User: The target is a DUF6985 domain-containing protein from an unclassified Methylomonas, possibly just one domain of it: MLEINQIRVDDDVLSSVINETFLSDSKKIDIFIEAERFDNIDAEVSRFLDAVNYFISHKEGIEKLVIDKAFEYYCDNVLTKKLLYEQVFEITIDPLSLAEEVGRLIRLVKIYIDLETDCPSNMGLSFDCYWDPEHGLGIKLRNLNECEIGGRYCFSIKSHE
The starting binder is this nanobody: QVQLVESGGRLVQTGGSLRLSCAASGDTFNINFTGWFRQAPGKEREFVAAIDLDDGYTYYADSVAGRFTISRDNAKNTVALQMNSLKPEDTAIYYCAAEVPEDDGEVTVYWGQGTQVTVSS

Predicted structure:
């Protein structure tokens, strides 16, 4: 669980780093977390803690949603653009037999928290991904059943919903 | 089913600028991306720039990054390549390509006939 003294407060952002497994049973990774400030430090810190601790407590559910959505995106948007990805990045784009296999193609790097809402499940997840190292993959989480998908910065600090 | 026509290739001086255009016609609704490739005499065709027509993301080969800009005009079904700071090594036939997903999960790639760009010293 994240504690208040682990939150860095700057003029424009709150930030922290957690060390957790994500889409892997064995290796912990550093996950960078930040949120754009809005002008109420006490509420900001409280909401930041709530969101980070929500992520840690619901990690398994978030992983399942991420896998389902990333696999859907891969099939609909990556496999259908083989020439683009293979020629631009000199890689091979293959079908996946199981949805879980997409988890090896992405790596969570950063979480963006929306401090203007009192909803700890509202967060943007930013991933590096195998098929597009330039643009990555982004997933905006509303709750354990609803999300949006786009590029790694689509749900950055400037997303206020 | 898709026809691609390039235009704009010509002779230019080193350091000059040139704009290529690729016009798409036919069954254009399902084009997922449009890209530019080039082939110099005796060399293999190489990637230059691409635009993903679903999200608007652009991609550039390292050799042209910062000098070339790809853009689109959806109203005219055209994609343009603005080429600045041209070098003799940019001399090539430039081909427009588009990728269309098919019903069976395969993709079909369409190529234009090419437009010659020559950069003199």
């Amino acid at each position: 669980m994240l504690e208040i003294n682990q939150i860095r407060v700057d003029d424009d952002v709150l930030s922290s780093v957690i060390n957790e497994t994500f889409l892997s049973d064995s290796k912990k990774i550093d996950i960078f977390i930040e949120a754009e400030r809005f002008d109420n430090i006490d509420a900001e810190v409280s909401r930041f803690l709530d969101a980070v601790n929500y992520f840690i407590s619901h990690k398994e559910g978030i992983e399942k949603l991420v896998i389902d959505k990333a696999f859907e995106y891969y099939c609909d948007n990556v496999l259908t653009k083989k020439l683009l990805y293979e020629q631009v990045f000199e890689i091979t784009i293959d079908p996946l037999s199981l949805a879980e296999e997409v988890g090896r193609l992405i790596r969570l790097v950063k979480i963006y928290i929306d401090l203007e809402t009192d909803c700890p499940s509202n967060m943007g997840l930013s991933f590096d991904c195998y098929w597009d190292p330039e643009h990555g993959l982004g997933i905006k989480l509303r709750n354990l059943n609803e999300c949006e998908i786009g590029g790694r910065y689509c749900f950055s600090i400037k997303s206020h919903e | 089913q898709v026809q691609l026509v390039e235009s704009g290739g010509r002779l230019v001086q080193t350091g000059g600028s040139l704009r290529l255009s690729c016009a798409a016609s036919g069954d254009t609704f399902n084009i997922n991306f449009t890209g530019w490739f080039r082939q110099a005499p005796g060399k293999e065709r190489e990637f230059v720039a691409a635009i993903d027509l679903d999200d608007g993301y652009t991609y550039y080969a390292d050799s042209v990054a910062g000098r070339f800009t790809i853009s689109r005009d959806n109203a005219k079904n055209t994609v343009a390549l603005q080429m600045n700071s041209l070098k003799p090594e940019d001399t090539a036939i430039y081909y427009c390509a588009a990728e269309v997903p098919e019903d069976d999960g395969e993709v079909t790639v369409y190529w234009g006939q090419g437009t010659q760009v020559t950069v003199s010293s």
How does it sit on the target?

Model: Every structure and outcome here is a prediction, and none rests on a binding measurement. Residues are numbered sequentially along each chain, without an antibody numbering scheme.

The nanobody covers the target's loop residues T80 and K81 and the helical stretch that follows. In CDR1, N32 lies against K81, and F33 against L83 and L84. Framework residues F37 and F47 meet Q87 and V88. In CDR2, D52 and D54 form salt bridges with K81, Y57 touches H135 and G151, and Y59 nestles among L84, V88, F89, D132 and H135, hydrogen bonding to D132. In CDR3, E99 hydrogen bonds to the backbone of K82 and L83, P101 and V107 rest on T80, and V109 contacts L83.

User: What happens with Y57T/T58D/E99Y/P101D in the nanobody?

Model: This mutant ranks far lower than the starting design, which is kept. No reliable pose emerges, so only the old contacts offer clues. Y57T removes the ring beside the target's H135, E99Y removes the carboxylate that can accept backbone hydrogen bonds, and T58D and P101D add charges near E134 and T80. Any of these could contribute.

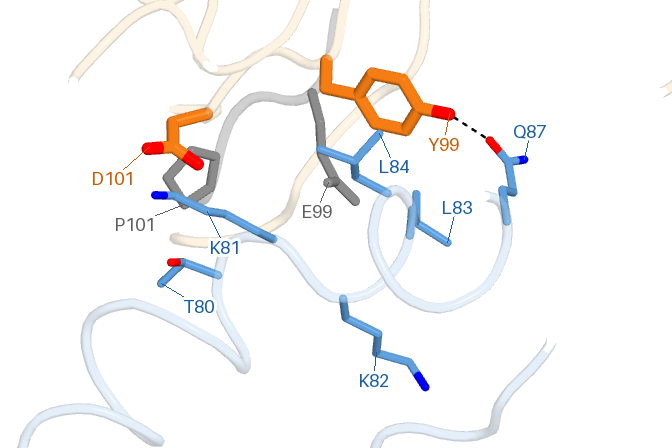
E99Y and P101D near target T80 to L84, with old side chains in gray, new ones in orange and target residues in blue. Here and below, any dashes link polar atoms that lie close in one sampled model; the discussion ignores those that don't recur across predictions.

User: And V107T?

Model: It is predicted to boost binding and becomes the best design so far. Threonine rests on the target's T80 as valine did, and the binder's E99 gains contact with K82. A hydroxyl may suit this polar neighbor, though no new hydrogen bond from T107 supports that idea.

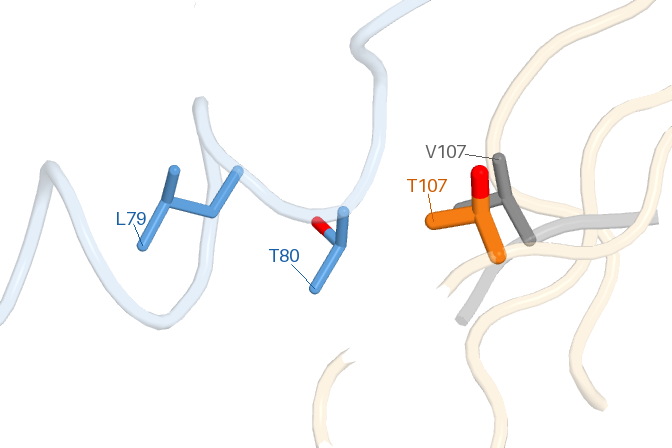
V107T beside target L79 and T80.

User: How does F33Y/D55I/Y59K/E106L compare?

Model: It ranks lower, so the V107T design stays. The nanobody adopts a different pose. Residue 33 moves from the target's L83 and L84 to V88 and F89, and K59 trades the tyrosine's broad contacts for Q87. I55 loses a faint touch on Y73, while L106 leaves the edge of K82 for Y73, G150 and G151. The new arrangement apparently fails to make up for the old one.

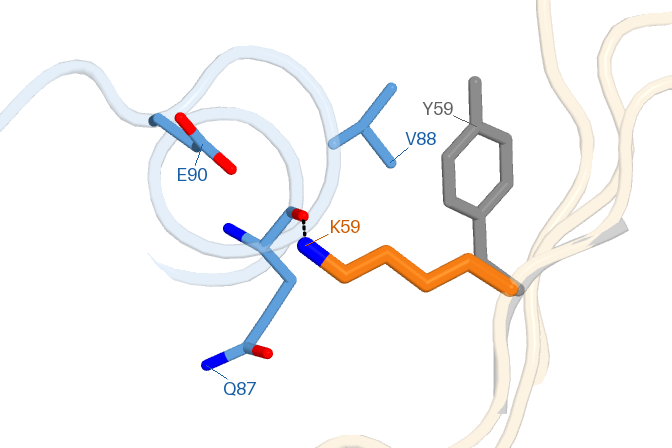
Y59K near target Q87, V88 and E90, with the old binder laid onto the new pose.

User: What about D52E/Y57W/T58L/T107R?

Model: Predicted binding is reduced, and the mutant is set aside. E52 keeps the salt bridge to the target's K81 and adds L84, W57 reaches G151 as well as H135, and L58 grazes E134 instead of H135. R107 touches T80 and K82, while the binder's E99 loses K82. Arginine beside a lysine may be unfavorable, but the contacts give no clear explanation.

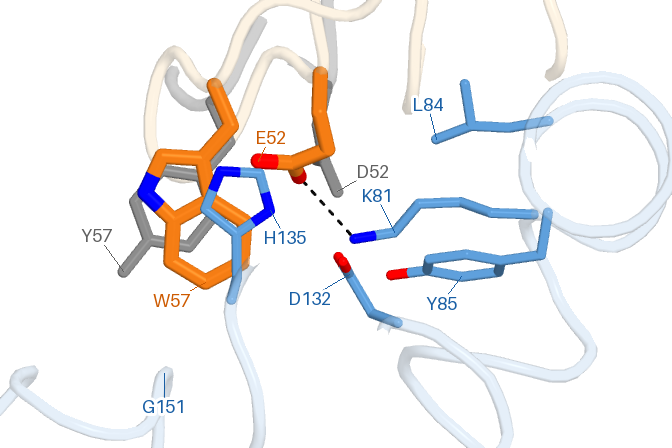
D52E and Y57W with target K81, L84, Y85, D132, H135 and G151.

User: What does F33L/D54T/Y59P/T107M do?

Model: It is expected to reduce affinity sharply and is dropped. The complex has no dependable pose. The replacements remove the ring against the target's L83 and L84, a salt bridge to K81 and the tyrosine bonded to D132, and put a longer side chain by T80. Their separate effects are unknown.

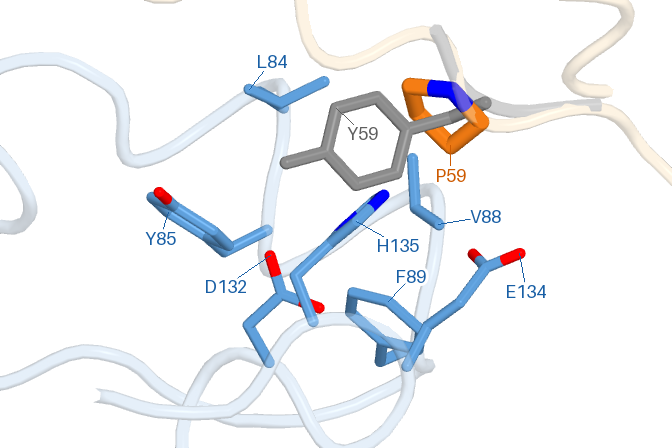
Y59P near target V88, F89, D132 and H135, with the mutant laid onto the earlier pose.

User: And V109L, in CDR3?

Model: This ranks higher and is carried forward with V107T. Valine touches the target's L83, whereas the longer leucine also reaches L84, plausibly covering more of this hydrophobic helix surface. Other binder residues adjust: F37 and E99 gain L84, F33 gains Y85 and releases L83, and N32 loses hydrogen bonds it had been making to T80.

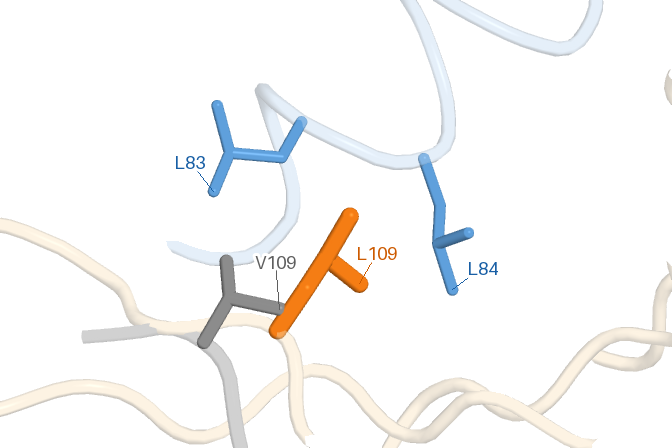
V109L beside target L83 and L84.

User: What is the effect of Y59N?

Model: Predicted binding is greatly reduced, so tyrosine stays. In the best design so far, its ring lies against the target's V88, F89 and H135, and its hydroxyl bonds to D132. The mutant gives no trustworthy pose. Asparagine can hydrogen bond, but probably lacks the reach and nonpolar surface needed here.

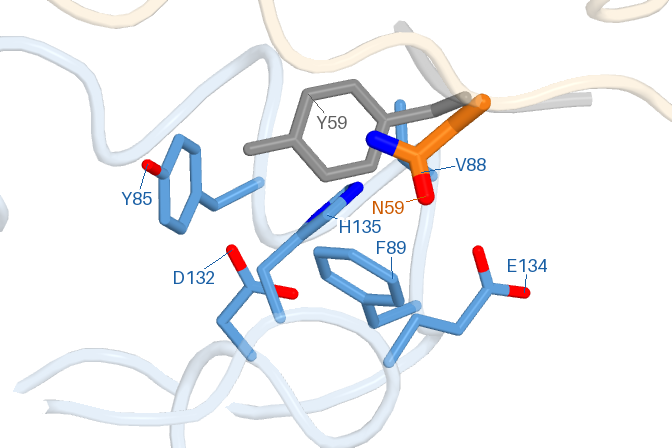
Y59N with target Y85, V88, F89, D132 and H135.

User: How does E106T fare?

Model: It ranks about the same and is not adopted. E106, in CDR3, forms a salt bridge with the target's K82, while threonine makes no lasting contact. That bridge seems to add little, as is common for charge pairs exposed to water.

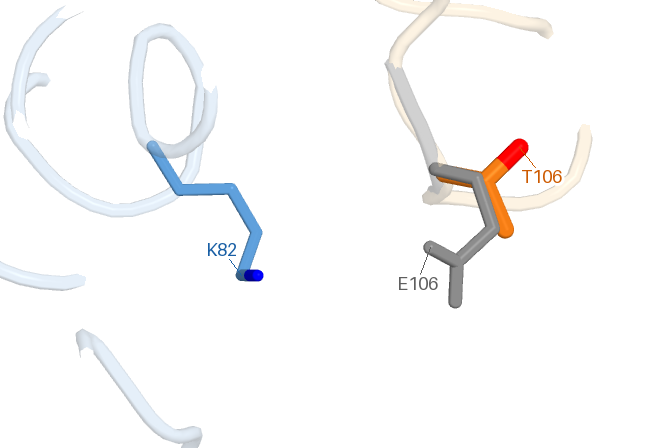
E106T near target K82.

User: What about Y59K on its own?

Model: It is predicted to weaken binding severely and is discarded. No convincing pose remains. Lysine could in principle pair with the target's D132, but a flexible charged chain is probably a poor substitute for a ring against V88 and F89.

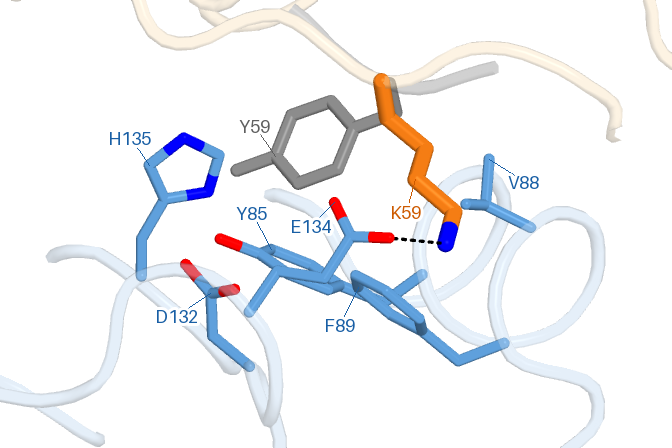
Y59K with target V88, F89, D132, E134 and H135.

User: And N32S/D52W/D54E/T107Y?

Model: The mutant ranks far lower and is not kept. Its placement on the target is uncertain. N32, D52 and D54 all normally meet the target's K81, and D52W swaps a salt bridge for a bulky ring. T107Y adds bulk by T80. Lost charge pairing or crowding could be responsible, but no single replacement can be blamed.

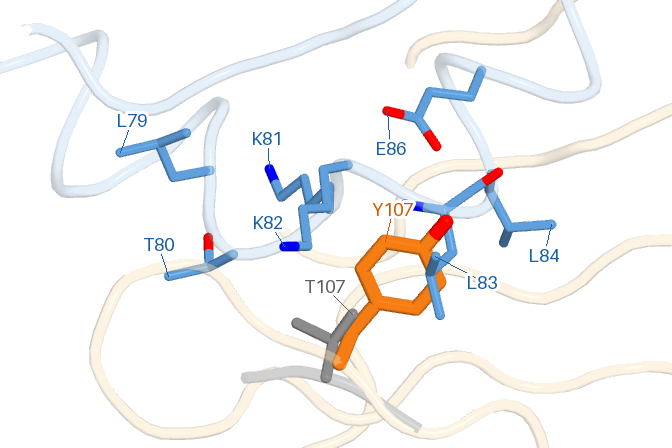
T107Y near target L79 to L84, with the mutant laid onto the earlier pose.

User: What does P101L do?

Model: Predicted binding is essentially unchanged, so proline stays. Leucine rests on the target's T80 just as proline does, suggesting that this CDR3 contact does not need proline's rigidity.

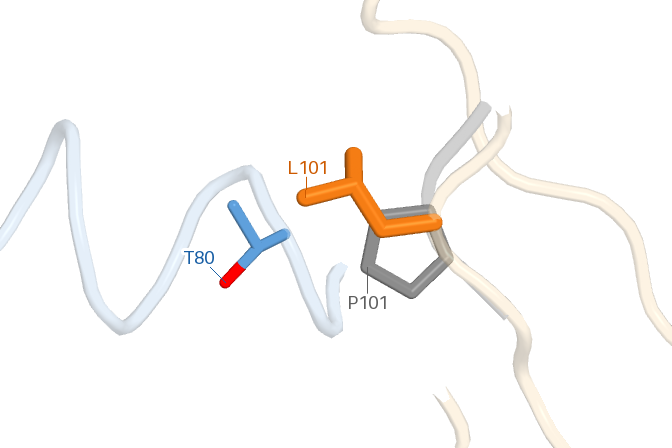
P101L beside target T80.

User: And D103S?

Model: The ranking hardly moves, and the best design so far stands. Neither side chain at this CDR3 position stays in touch with the target, which fits the lack of effect.

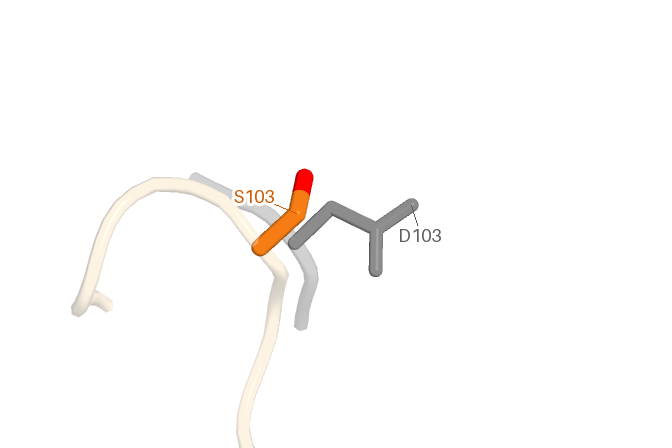
D103S, with no target residue close enough to be drawn.

User: How does Y59S compare?

Model: It is predicted to diminish binding greatly and is rejected, with no reliable pose. Serine has a hydroxyl, but is probably too short to carry it to the target's D132 or to cover V88 and F89. Together with asparagine and lysine, it suggests that polarity alone cannot replace this tyrosine.

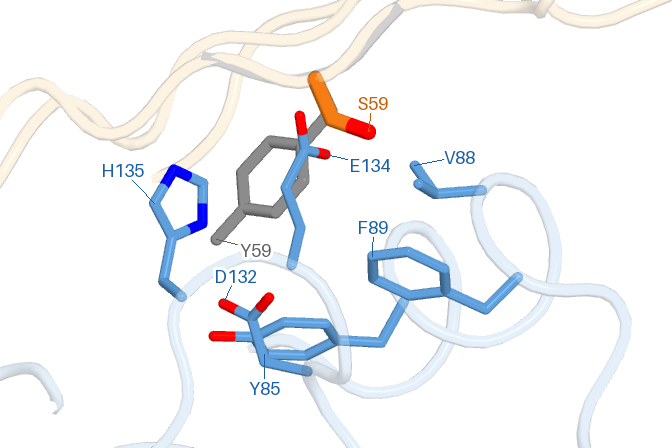
Y59S near target V88, F89, D132 and H135, with the mutant laid onto the earlier pose.

User: What about E106D?

Model: Expected affinity stays about level, and E106 is retained. The shorter aspartate only brushes the target's K82 and loses the salt bridge. As with threonine, the bridge appears dispensable.

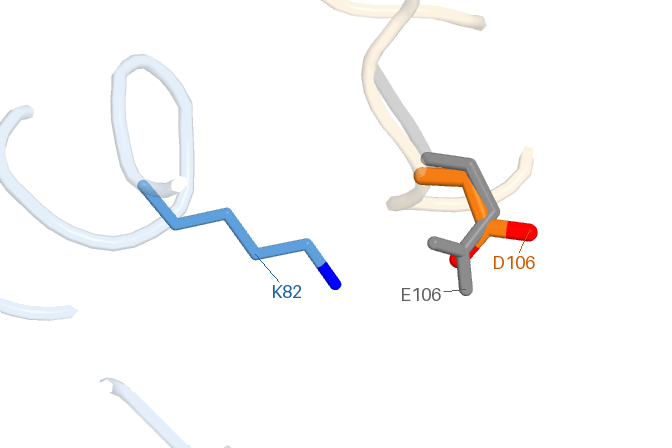
E106D near target K82.

User: What happens with N32L/D55N/P101L/T107P?

Model: This mutant is expected to enhance affinity and becomes the best design so far. L32 keeps contact with the target's K81, L101 keeps T80, and N55 now grazes Y73. P107 extends from T80 to K82 and L83. Elsewhere in the binder, D52 gains a hydrogen bond to Y85, and Y57 packs less closely with G151.

Proline's wider contact and stiffer backbone are a plausible cause, and P101L made little difference alone. Still, the gain can only be assigned to the combination.

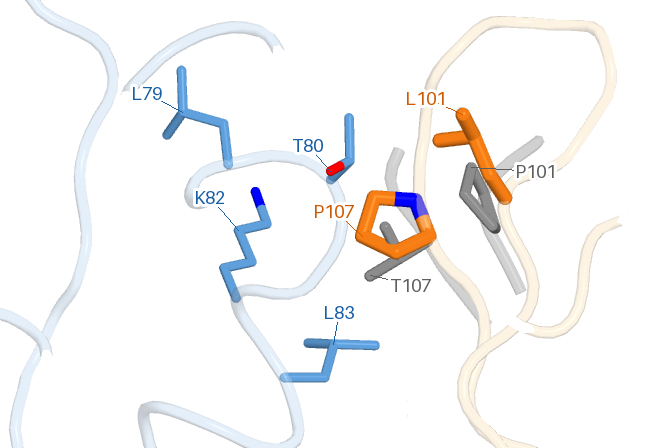
T107P and P101L with target L79, T80, K82 and L83.

User: And Y57F?

Model: It ranks roughly level, so Y57 stays. Phenylalanine loses the hydrogen bond to the backbone of the target's G151, but lies against both G151 and H135. The hydroxyl seems optional when the ring is present.

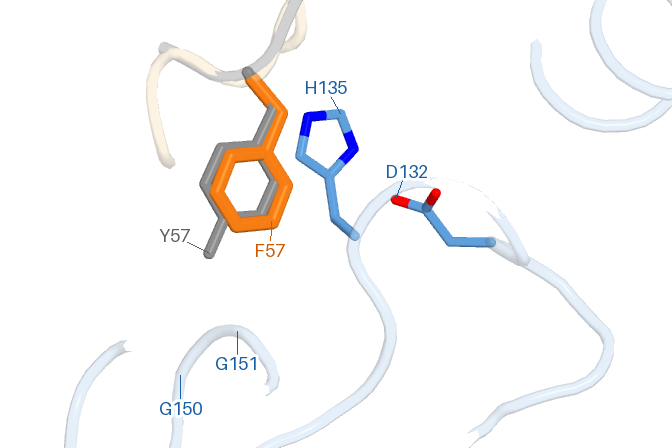
Y57F with target D132, H135, G150 and G151.

User: What does T34M do, in CDR1?

Model: No appreciable change in binding is predicted, and it is not taken up. Methionine, like threonine, only skims the target's L84. The binder's L32 gains T80 and Y57 gains packing with G151, while D52 loses its bond to Y85, so these shifts may offset one another.

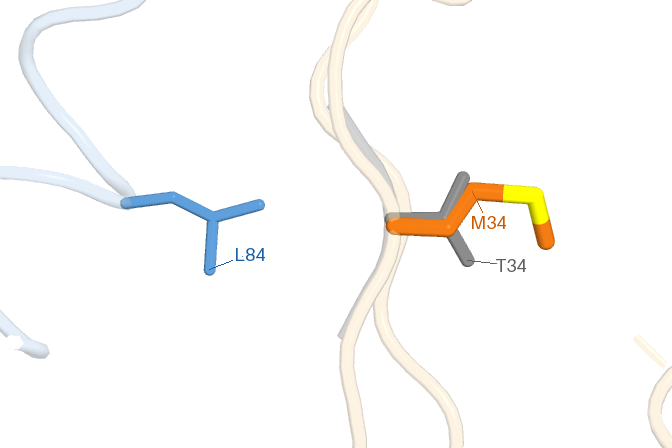
T34M near target L84.

User: How does L109V fare?

Model: It ranks far lower, so leucine remains. Leucine now rests on the target's L84, whereas valine touches L83 instead, and the binder's P107 loses K82. This reversal agrees with the earlier gain from V109L and suggests that reaching L84 matters.

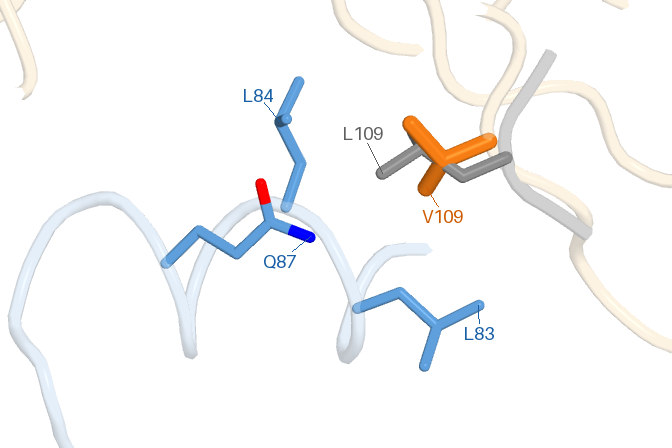
L109V with target L83, L84 and Q87.

User: Which design is best overall?

Model: The one carrying N32L/D55N/P101L/V107P/V109L relative to the start. It ranks far higher than the starting design, although confidence in its predicted interface is only moderate.

Its sequence is: QVQLVESGGRLVQTGGSLRLSCAASGDTFNILFTGWFRQAPGKEREFVAAIDLDNGYTYYADSVAGRFTISRDNAKNTVALQMNSLKPEDTAIYYCAAEVLEDDGEPTLYWGQGTQVTVSS

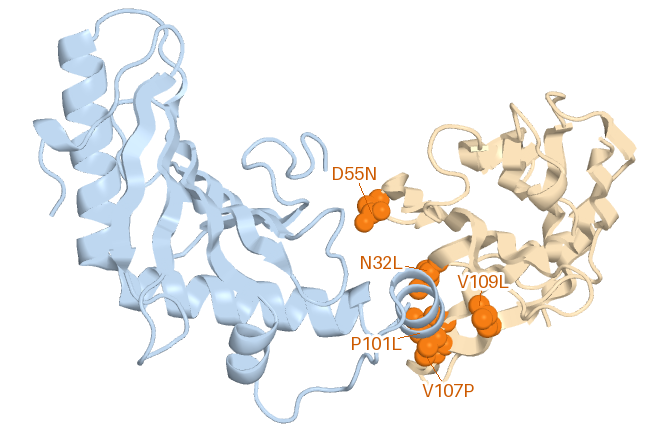
The final complex, with the target pale blue, the binder pale orange and side chains that differ from the start shown as orange spheres.

User: What does this target want from a binder?

Model: The predictions favor nonpolar cover for its helical surface, with polar partners alongside. The clearest evidence is for two binder positions. Tyrosine at 59 spans the target's V88, F89 and H135 and bonds to D132. Leucine at 109 reaches L84, which the binder's F33 and F37 also touch.

The best design also keeps D52 and D54 paired with the target's K81, and E99 bonded to the backbone of K82 to L84. These acidic residues look worth preserving, though they were only replaced in combinations. Compact side chains appear to suit position 107, by the target's T80: threonine ranks above valine, and proline belongs to the best design. Position 57 accepts either tyrosine or phenylalanine against H135, while binder positions 34, 101, 103 and 106 tolerate the replacements tried singly.

The predictions argue against small polar or positively charged residues at 59 and against shortening 109 to valine. Bulky residues at 52 or 107 also call for caution, with less certainty, since they appear only in lower-ranking mutants that carry other replacements.